The target was hepatic lectin isoform X1 from the Pacific oyster, Crassostrea gigas, and the sequence used may represent one domain of it. The site comprised the exposed face of a helix and the strands and loops beside it.

Target sequence: MITIVLVLTALTTLASTDRAVSVKANQRAPASVNAQRRAHCDRGWVFYEKRCYSFSTSKELYANAVAYCTEKGSSLVEFEGPSDESWVWLQSRVRGFEVLWIGIVYSNINGTTEYVGLSTGKKAKYQNWDGEQKQNGSPAMCPALTNRITWMNYSCMHKKHYVCEKPA

Starting design, a 65-residue minibinder: MTKEEFEKLAEKAKKEVEELAKKKGGEEAKIALRVFEKLAKQYSKNPENGPVFMALIEILMEFLQ

Modelled complex:
Amino acid sequence: MITIVLVLTALTTLASTDRAVSVKANQRAPASVNAQRRAHCDRGWVFYEKRCYSFSTSKELYANAVAYCTEKGSSLVEFEGPSDESWVWLQSRVRGFEVLWIGIVYSNINGTTEYVGLSTGKKAKYQNWDGEQKQNGSPAMCPALTNRITWMNYSCMHKKHYVCEKPA
Amino acid sequence: MTKEEFEKLAEKAKKEVEELAKKKGGEEAKIALRVFEKLAKQYSKNPENGPVFMALIEILMEFLQ
């Protein structure tokens, strides 16, 4: 029993981070993993495709989520296409998030209803609305990515998880 | 828009948000004023995005009602 456990823990050191309380001296996360994150992104941010992402652990009102990302020198996540959207969705599902605020906002430009990116200030090129949800836009309704990997509008007064992004 | 145009827009928006925050009171008012200051500072660095700033301010005003 004990001999097998010691051998297995030695053979599976990468998989044994949860065994920090074993008879061996406890170790922090491997320095190489932390160095990779710091080489591309600040501590606690996750690198993907030349950008850094920070996944919230709390739910916030839309405006608070925007302000929080702004305070960190970043912006609420805005998707350029299915690739970055699917990756962020997967990361969020692994963390138990179901619905995420996204970085586009309803704007009435010259009498025309549009959704503009928070960082670009321009009409969102990629749009992934669930059915007719885009038509539910208003100053009181805020867009979110759902667990169906589509966008729906929710009351901006709801609290939801969010993701901040910035260039690496 | 120019930085000067943005500052005029932001000052007008600030007065409106402050009036709503005064009527609302409480923690909501404090949150909204703090968020306003952060957004105004951010968008003063990119005044061409003034319309996005105003869209976010509309959300804040709705939060205060």

All structures and effects on binding came from prediction and are plausible estimates, not measurements.

In the starting model, binder helix 2 lay against the target helix, with V35 on target A63 and A67 and K38 in a salt bridge with target E71. Binder helix 3 covered a largely nonpolar patch that included target Y62, V105 and L118. Below, target residues are labelled as such, and all others belong to the binder. Each step began from the best design so far.

## Step 1: V35->A/E58->D/L60->F/F63->Q

The V35->A/E58->D/L60->F/F63->Q variant was predicted to bind better than the start and was carried forward. F63 had rested on target L61 and M157, whereas Q63 kept the leucine contact and hydrogen-bonded to the backbone and side chain of target N64. The binder shifted, F60 met target V66, and R34 formed a salt bridge with target E71. The new polar contacts may have helped, but no single substitution could be credited.

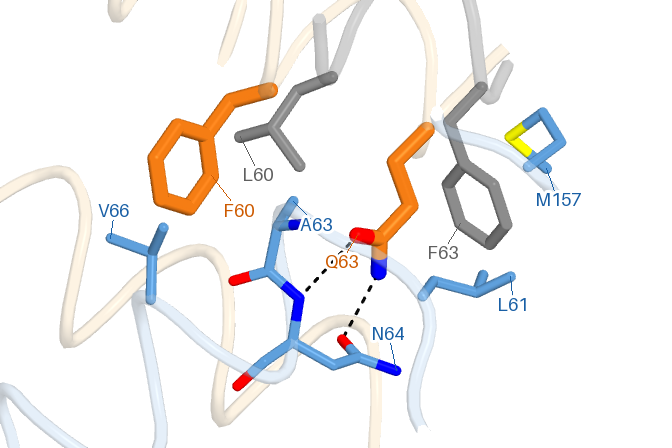
F63->Q and L60->F beside target L61, A63, N64, V66 and M157, with old side chains gray, new ones orange and target residues blue. Each close-up shows one of several predicted models, with close polar atoms joined by dashes; the discussion ignores those that don't recur across predictions.

## Step 2: R34->Y

Relative to the best design so far, R34->Y seemed to disfavor the modelled complex. Tyrosine still lay against target E71 but could not replace the arginine's salt bridge, suggesting that a positive side chain suited this acidic spot better than a neutral ring.

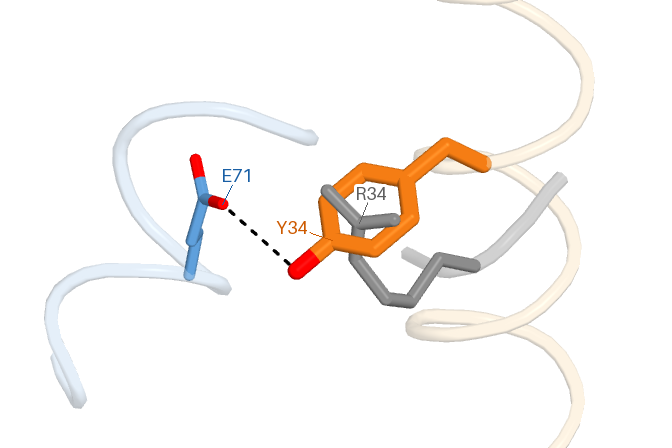
R34->Y beside target E71.

## Step 3: E28->Q/L39->F/E62->A

The predicted affinity of E28->Q/L39->F/E62->A came out behind. Q28 removed a negative charge near target E60 but gave up a hydrogen bond to target N64. F39 settled against target V66, A62 had no lasting contact, and the binder shifted. These effects could not be separated.

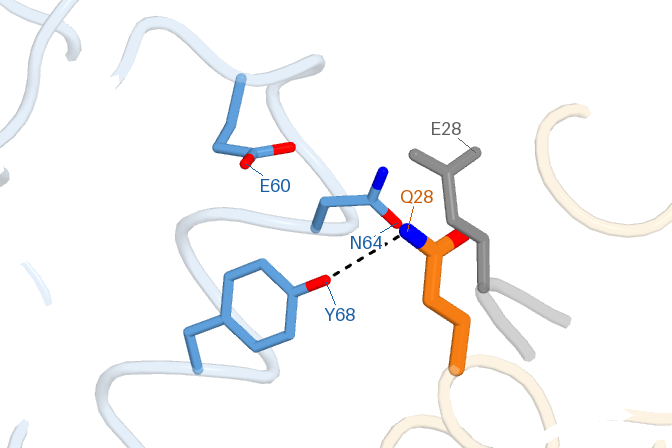
E28->Q near target E60, N64 and Y68.

## Step 4: I59->V

I59->V was computed to be a weaker binder. Isoleucine on helix 3 had reached target Y62, A63 and V105, while valine, one carbon smaller, reached only the tyrosine. It probably filled this nonpolar patch less completely.

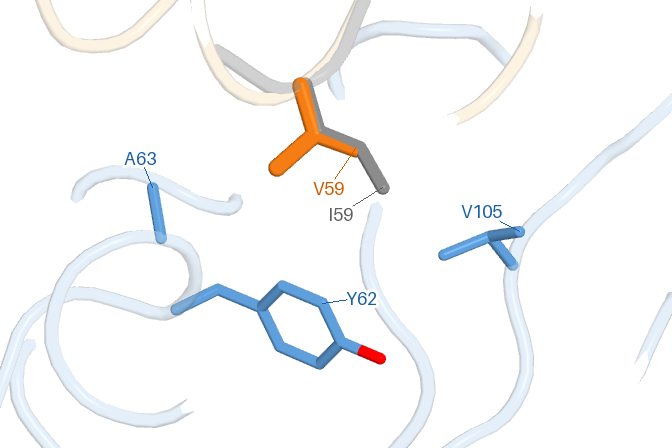
I59->V with target Y62, A63 and V105.

## Step 5: Q42->K

With Q42->K, the design was predicted to bind far better, and the substitution was kept. Glutamine on helix 2 had only grazed target S119, whereas lysine hydrogen-bonded to that loop residue's backbone. Its longer reach and charged amine presumably suited a backbone carbonyl.

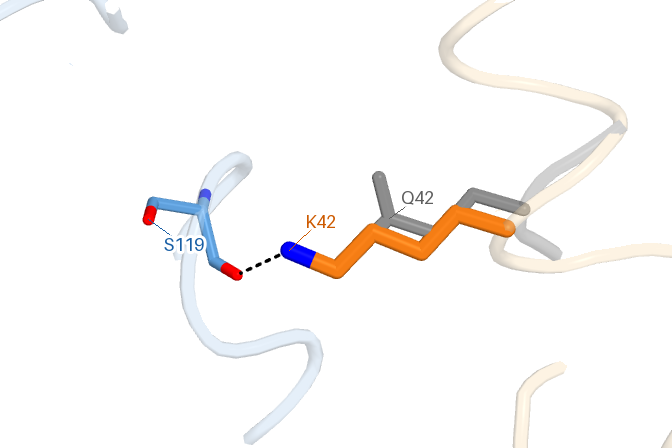
Q42->K beside target S119.

## Step 6: K38->I

K38->I strongly favored complex formation in the prediction and was also kept. Lysine had by now been resting on target T70, whereas isoleucine spanned target A67, T70 and E71. The binder shifted, drawing L39 onto target V66, A67 and T70 as I31 withdrew from target Y68 and E71. A branched hydrocarbon likely fitted the methyl and methylene groups of this helix face better than a flexible, charged chain.

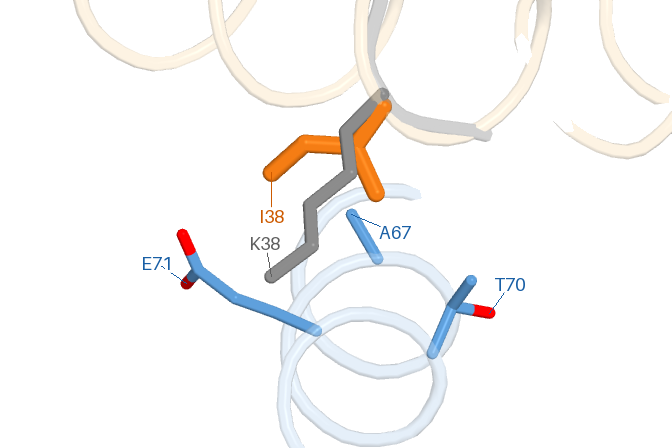
K38->I with target A67, T70 and E71, the old binder superposed on the new pose.

## Step 7: E16->V/R34->K/P51->G/F60->L

The computed affinity of E16->V/R34->K/P51->G/F60->L came out about even, and the variant was not adopted. K34 preserved the salt bridge to target E71, and L60 touched target A63 as phenylalanine had. V16 and G51 had no stable partners. Added packing by L56 may have offset losses at L39 and Y43.

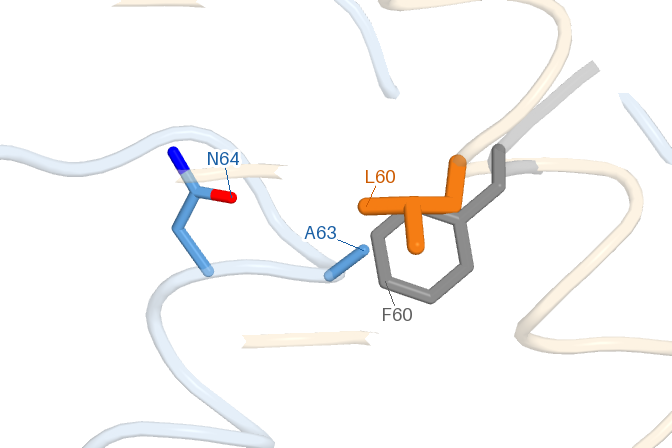
F60->L near target A63 and N64.

## Step 8: R34->K/I38->K/K42->F/P51->G

R34->K/I38->K/K42->F/P51->G was predicted to be a much weaker binder. The salt bridge to target E71 passed from position 34 to K38, which lacked isoleucine's contacts with target A67 and T70. F42, like K42 in the current pose, lay on target T70. Lost packing at position 38 was a likely contributor, in keeping with step 6, although this variant did not isolate it.

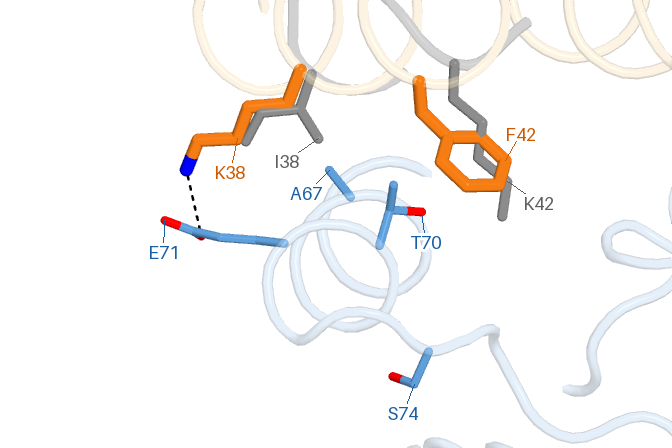
I38->K and K42->F with target A67, T70, E71 and S74.

## Step 9: D58->R

The D58->R variant was expected to bind about as well as the best design so far, which stayed unchanged. Both side chains lay against target P139, so this loop contact appeared indifferent to the sign of the charge.

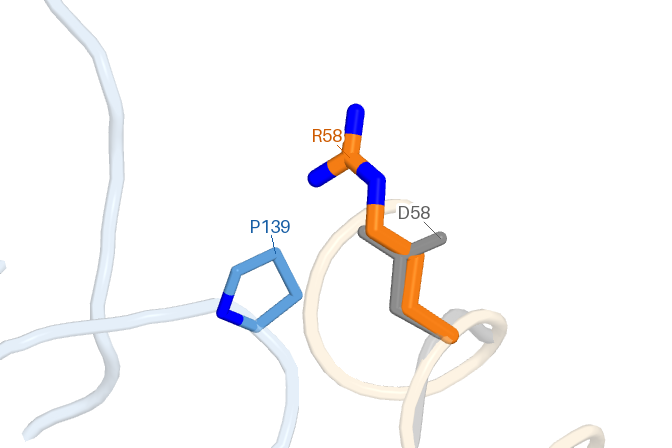
D58->R beside target P139.

## Step 10: I31->N/L39->N/K42->Q/D58->V

I31->N/L39->N/K42->Q/D58->V appeared to disfavor association in the model. N39 hydrogen-bonded to the backbone of target A63 and A67 but lost leucine's packing against target V66 and T70. Positions 42 and 58 kept their partners, and N31 had none. Burying a polar amide may have been costly, as may reversing the substitution from step 5.

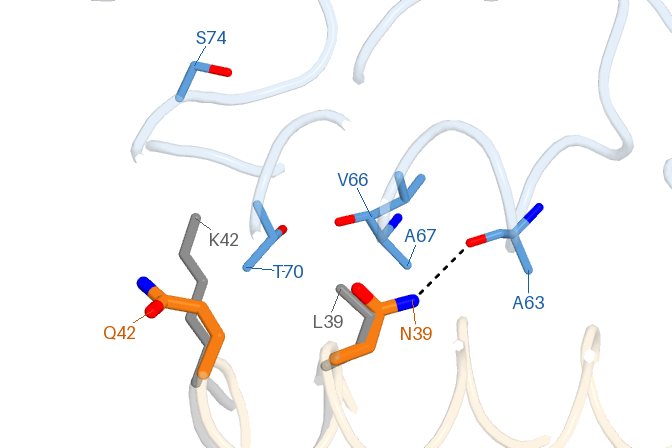
L39->N and K42->Q with target A63, V66, A67 and T70.

## Step 11: A32->D/I38->H/K42->T/D58->I

The predicted affinity of A32->D/I38->H/K42->T/D58->I fell far behind. Of isoleucine's partners, H38 retained only target E71, and neighboring L39 lost target T70. Contacts at the other substituted positions were unchanged. Poorer coverage of the target helix was a plausible cause, but removal of the lysine could also have mattered.

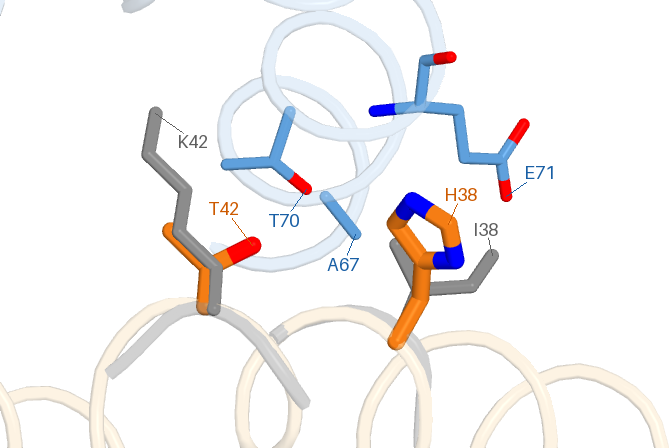
I38->H and K42->T with target A67, T70 and E71, the old binder superposed on the new pose.

## Step 12: E62->A

E62->A was modelled as a roughly equally effective binder and was not retained. Glutamate had lain against target A140 and M157, which alanine only brushed. These contacts near the binder's C terminus apparently contributed little.

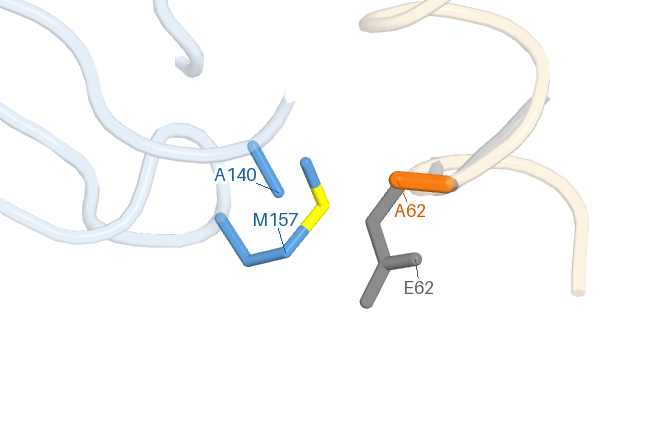
E62->A near target A140 and M157.

## Step 13: R34->K

For R34->K, predicted binding was essentially no different, and arginine stayed. Lysine scarcely reached target E71 and made no salt bridge. Taken with step 2, this suggested that a flexible, positive side chain near the glutamate was sufficient even without close pairing.

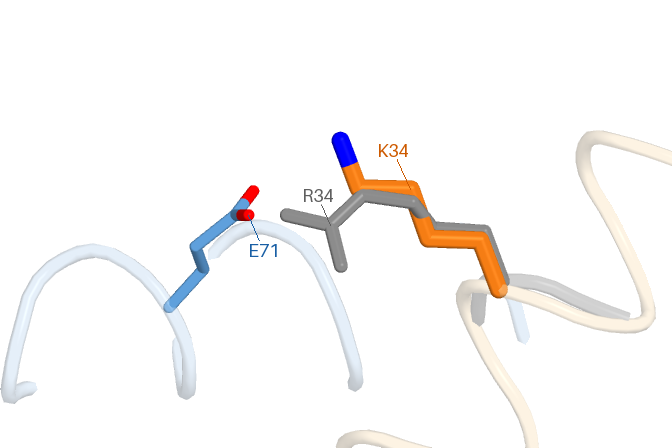
R34->K beside target E71.

## Step 14: Q63->S

Q63->S was predicted to disfavor complex formation. Serine kept contact with target M157 but lost both target L61 and the hydrogen bond to target N64. Elsewhere, Y43 no longer packed against target L118. Polarity alone seemed insufficient at position 63 without glutamine's reach.

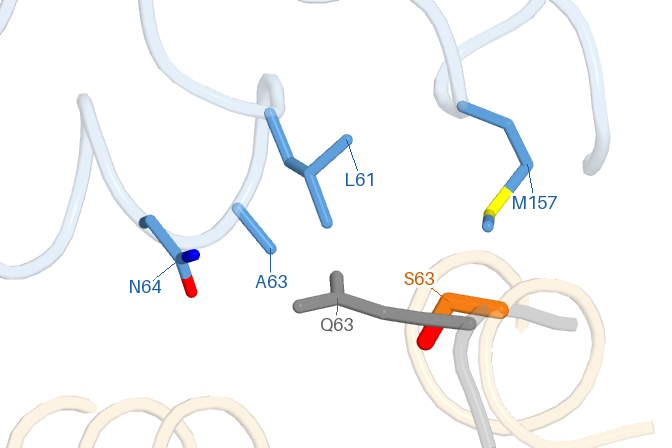
Q63->S with target L61, A63, N64 and M157.

## Step 15: A35->V/N49->L/F60->L

The computed affinity of A35->V/N49->L/F60->L came out ahead, making it the best design so far. V35 nestled against target A63, N64 and A67, which alanine had only skimmed. In the binder's loop, L49 reached target T120, whereas asparagine had lacked a regular partner. L60 remained on target A63, and L56 gained target Y62, V66 and L118. The added nonpolar packing probably outweighed losses at L39, Y43 and D58, though the gain belonged to the set as a whole.

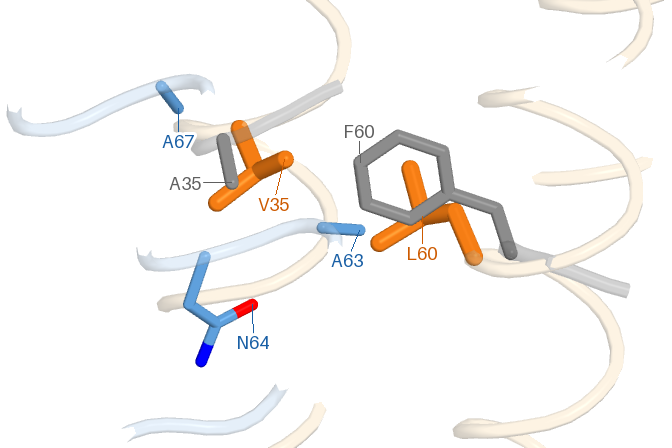
A35->V and F60->L with target A63, N64 and A67.

## Step 16: P51->E/A55->V/M61->K/Q63->Y

P51->E/A55->V/M61->K/Q63->Y was predicted to be a far weaker binder. It could not be placed reliably on the target, so its contacts offered no explanation. Previously, A55 had touched target V105 and Q63 had hydrogen-bonded to target N64, while P51 and M61 had no persistent contacts. Enlarging the two interface residues may have crowded helix 3 against the target.

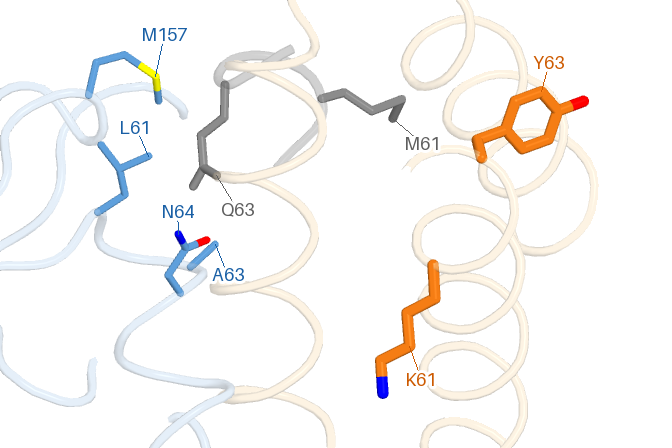
Q63->Y and M61->K with target L61, A63, N64 and M157, the variant superposed on the earlier design's pose.

## Step 17: L39->I/V52->Y/Q63->M

L39->I/V52->Y/Q63->M strongly disfavored the computed complex. Its position on the target was also uncertain. L39 had contacted target V66 and A67, and V52 had sat on target L118. Tyrosine may have been too bulky at position 52, and methionine could not reproduce glutamine's hydrogen bond to target N64, but both explanations remained conjecture.

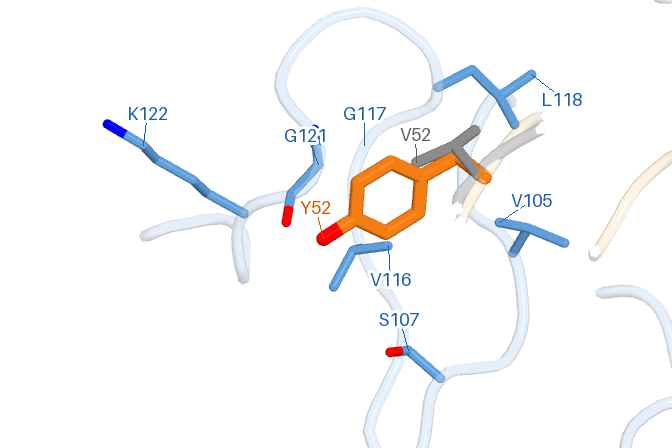
V52->Y near target V105, V116, L118 and G121, the variant superposed on the earlier design's pose.

## Step 18: I31->E

The predicted affinity of I31->E came out about level, and isoleucine was retained. Glutamate replaced glancing contacts with packing and a hydrogen bond to target Y68. The cost of stripping water from a carboxylate may have cancelled that benefit.

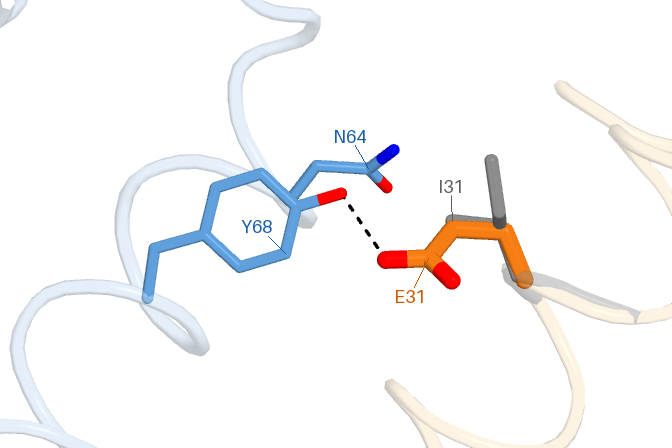
I31->E near target N64 and Y68.

## Step 19: L39->V

L39->V was expected to be about as effective a binder and was not adopted. Leucine had packed against target V66 and A67, whereas valine only brushed the latter, and L60 lost target A63. The contacts did not explain why these losses were tolerated.

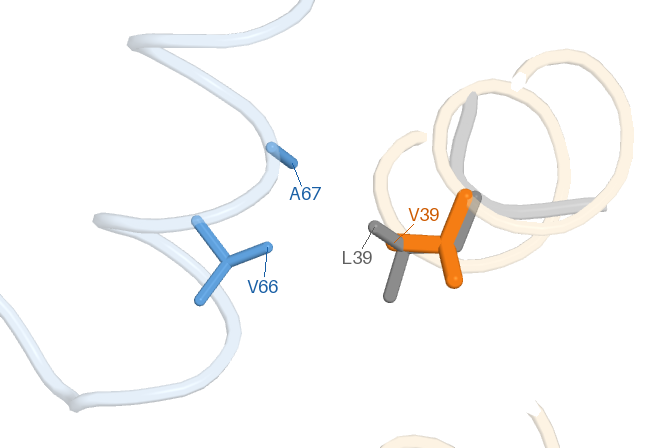
L39->V with target V66 and A67.

## The design and its interface

The best design overall was that of step 15, predicted to bind far better than the start through a confidently modelled interface. It carried K38->I/Q42->K/N49->L/E58->D/F63->Q, positions 35 and 60 having returned to their starting residues.

Final sequence: MTKEEFEKLAEKAKKEVEELAKKKGGEEAKIALRVFEILAKKYSKNPELGPVFMALIDILMEQLQ

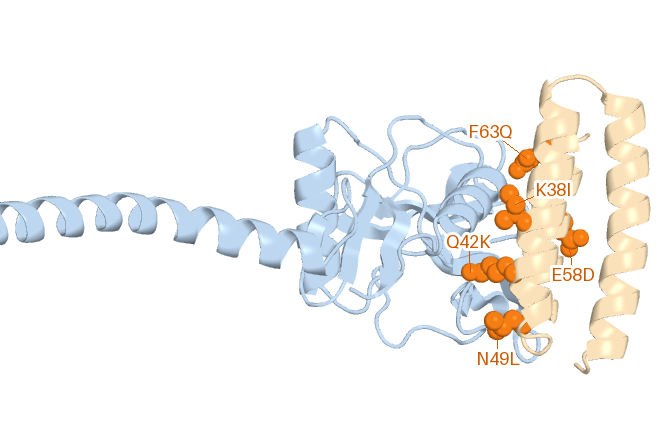
The whole final complex, with the target pale blue, the binder pale orange and side chains that differ from the start as orange spheres.

The predictions favored aliphatic coverage of the target helix, with polar groups at its margins. On helix 2, the clearest preferences were isoleucine at position 38, across target A67, T70 and E71, and lysine at position 42. That lysine first bonded to the backbone of target S119 but ended on target T70, so the reason for its benefit was less certain. V35 and L39 extended the nonpolar face, with valine also tolerated at 39, and position 34 accepted arginine or lysine near target E71.

Y43 bonded to the backbone of target L118, while L49, V52, A55, L56 and L60 provided nonpolar packing whose individual contributions were not isolated. Position 59, finally against target C142 and C156, favored isoleucine over valine. Position 63 favored a polar side chain long enough to pack against target L61 and hydrogen-bond to target N64. Positions 31, 58 and 62 tolerated the single substitutions tried.

The predictions argued against shortening residues 59 or 63, and against tyrosine at 34, lysine at 38 or glutamine at 42. Less directly, since the evidence came only from combined substitutions, they cautioned against histidine at 38 and bulkier residues at 52, 55 and 63.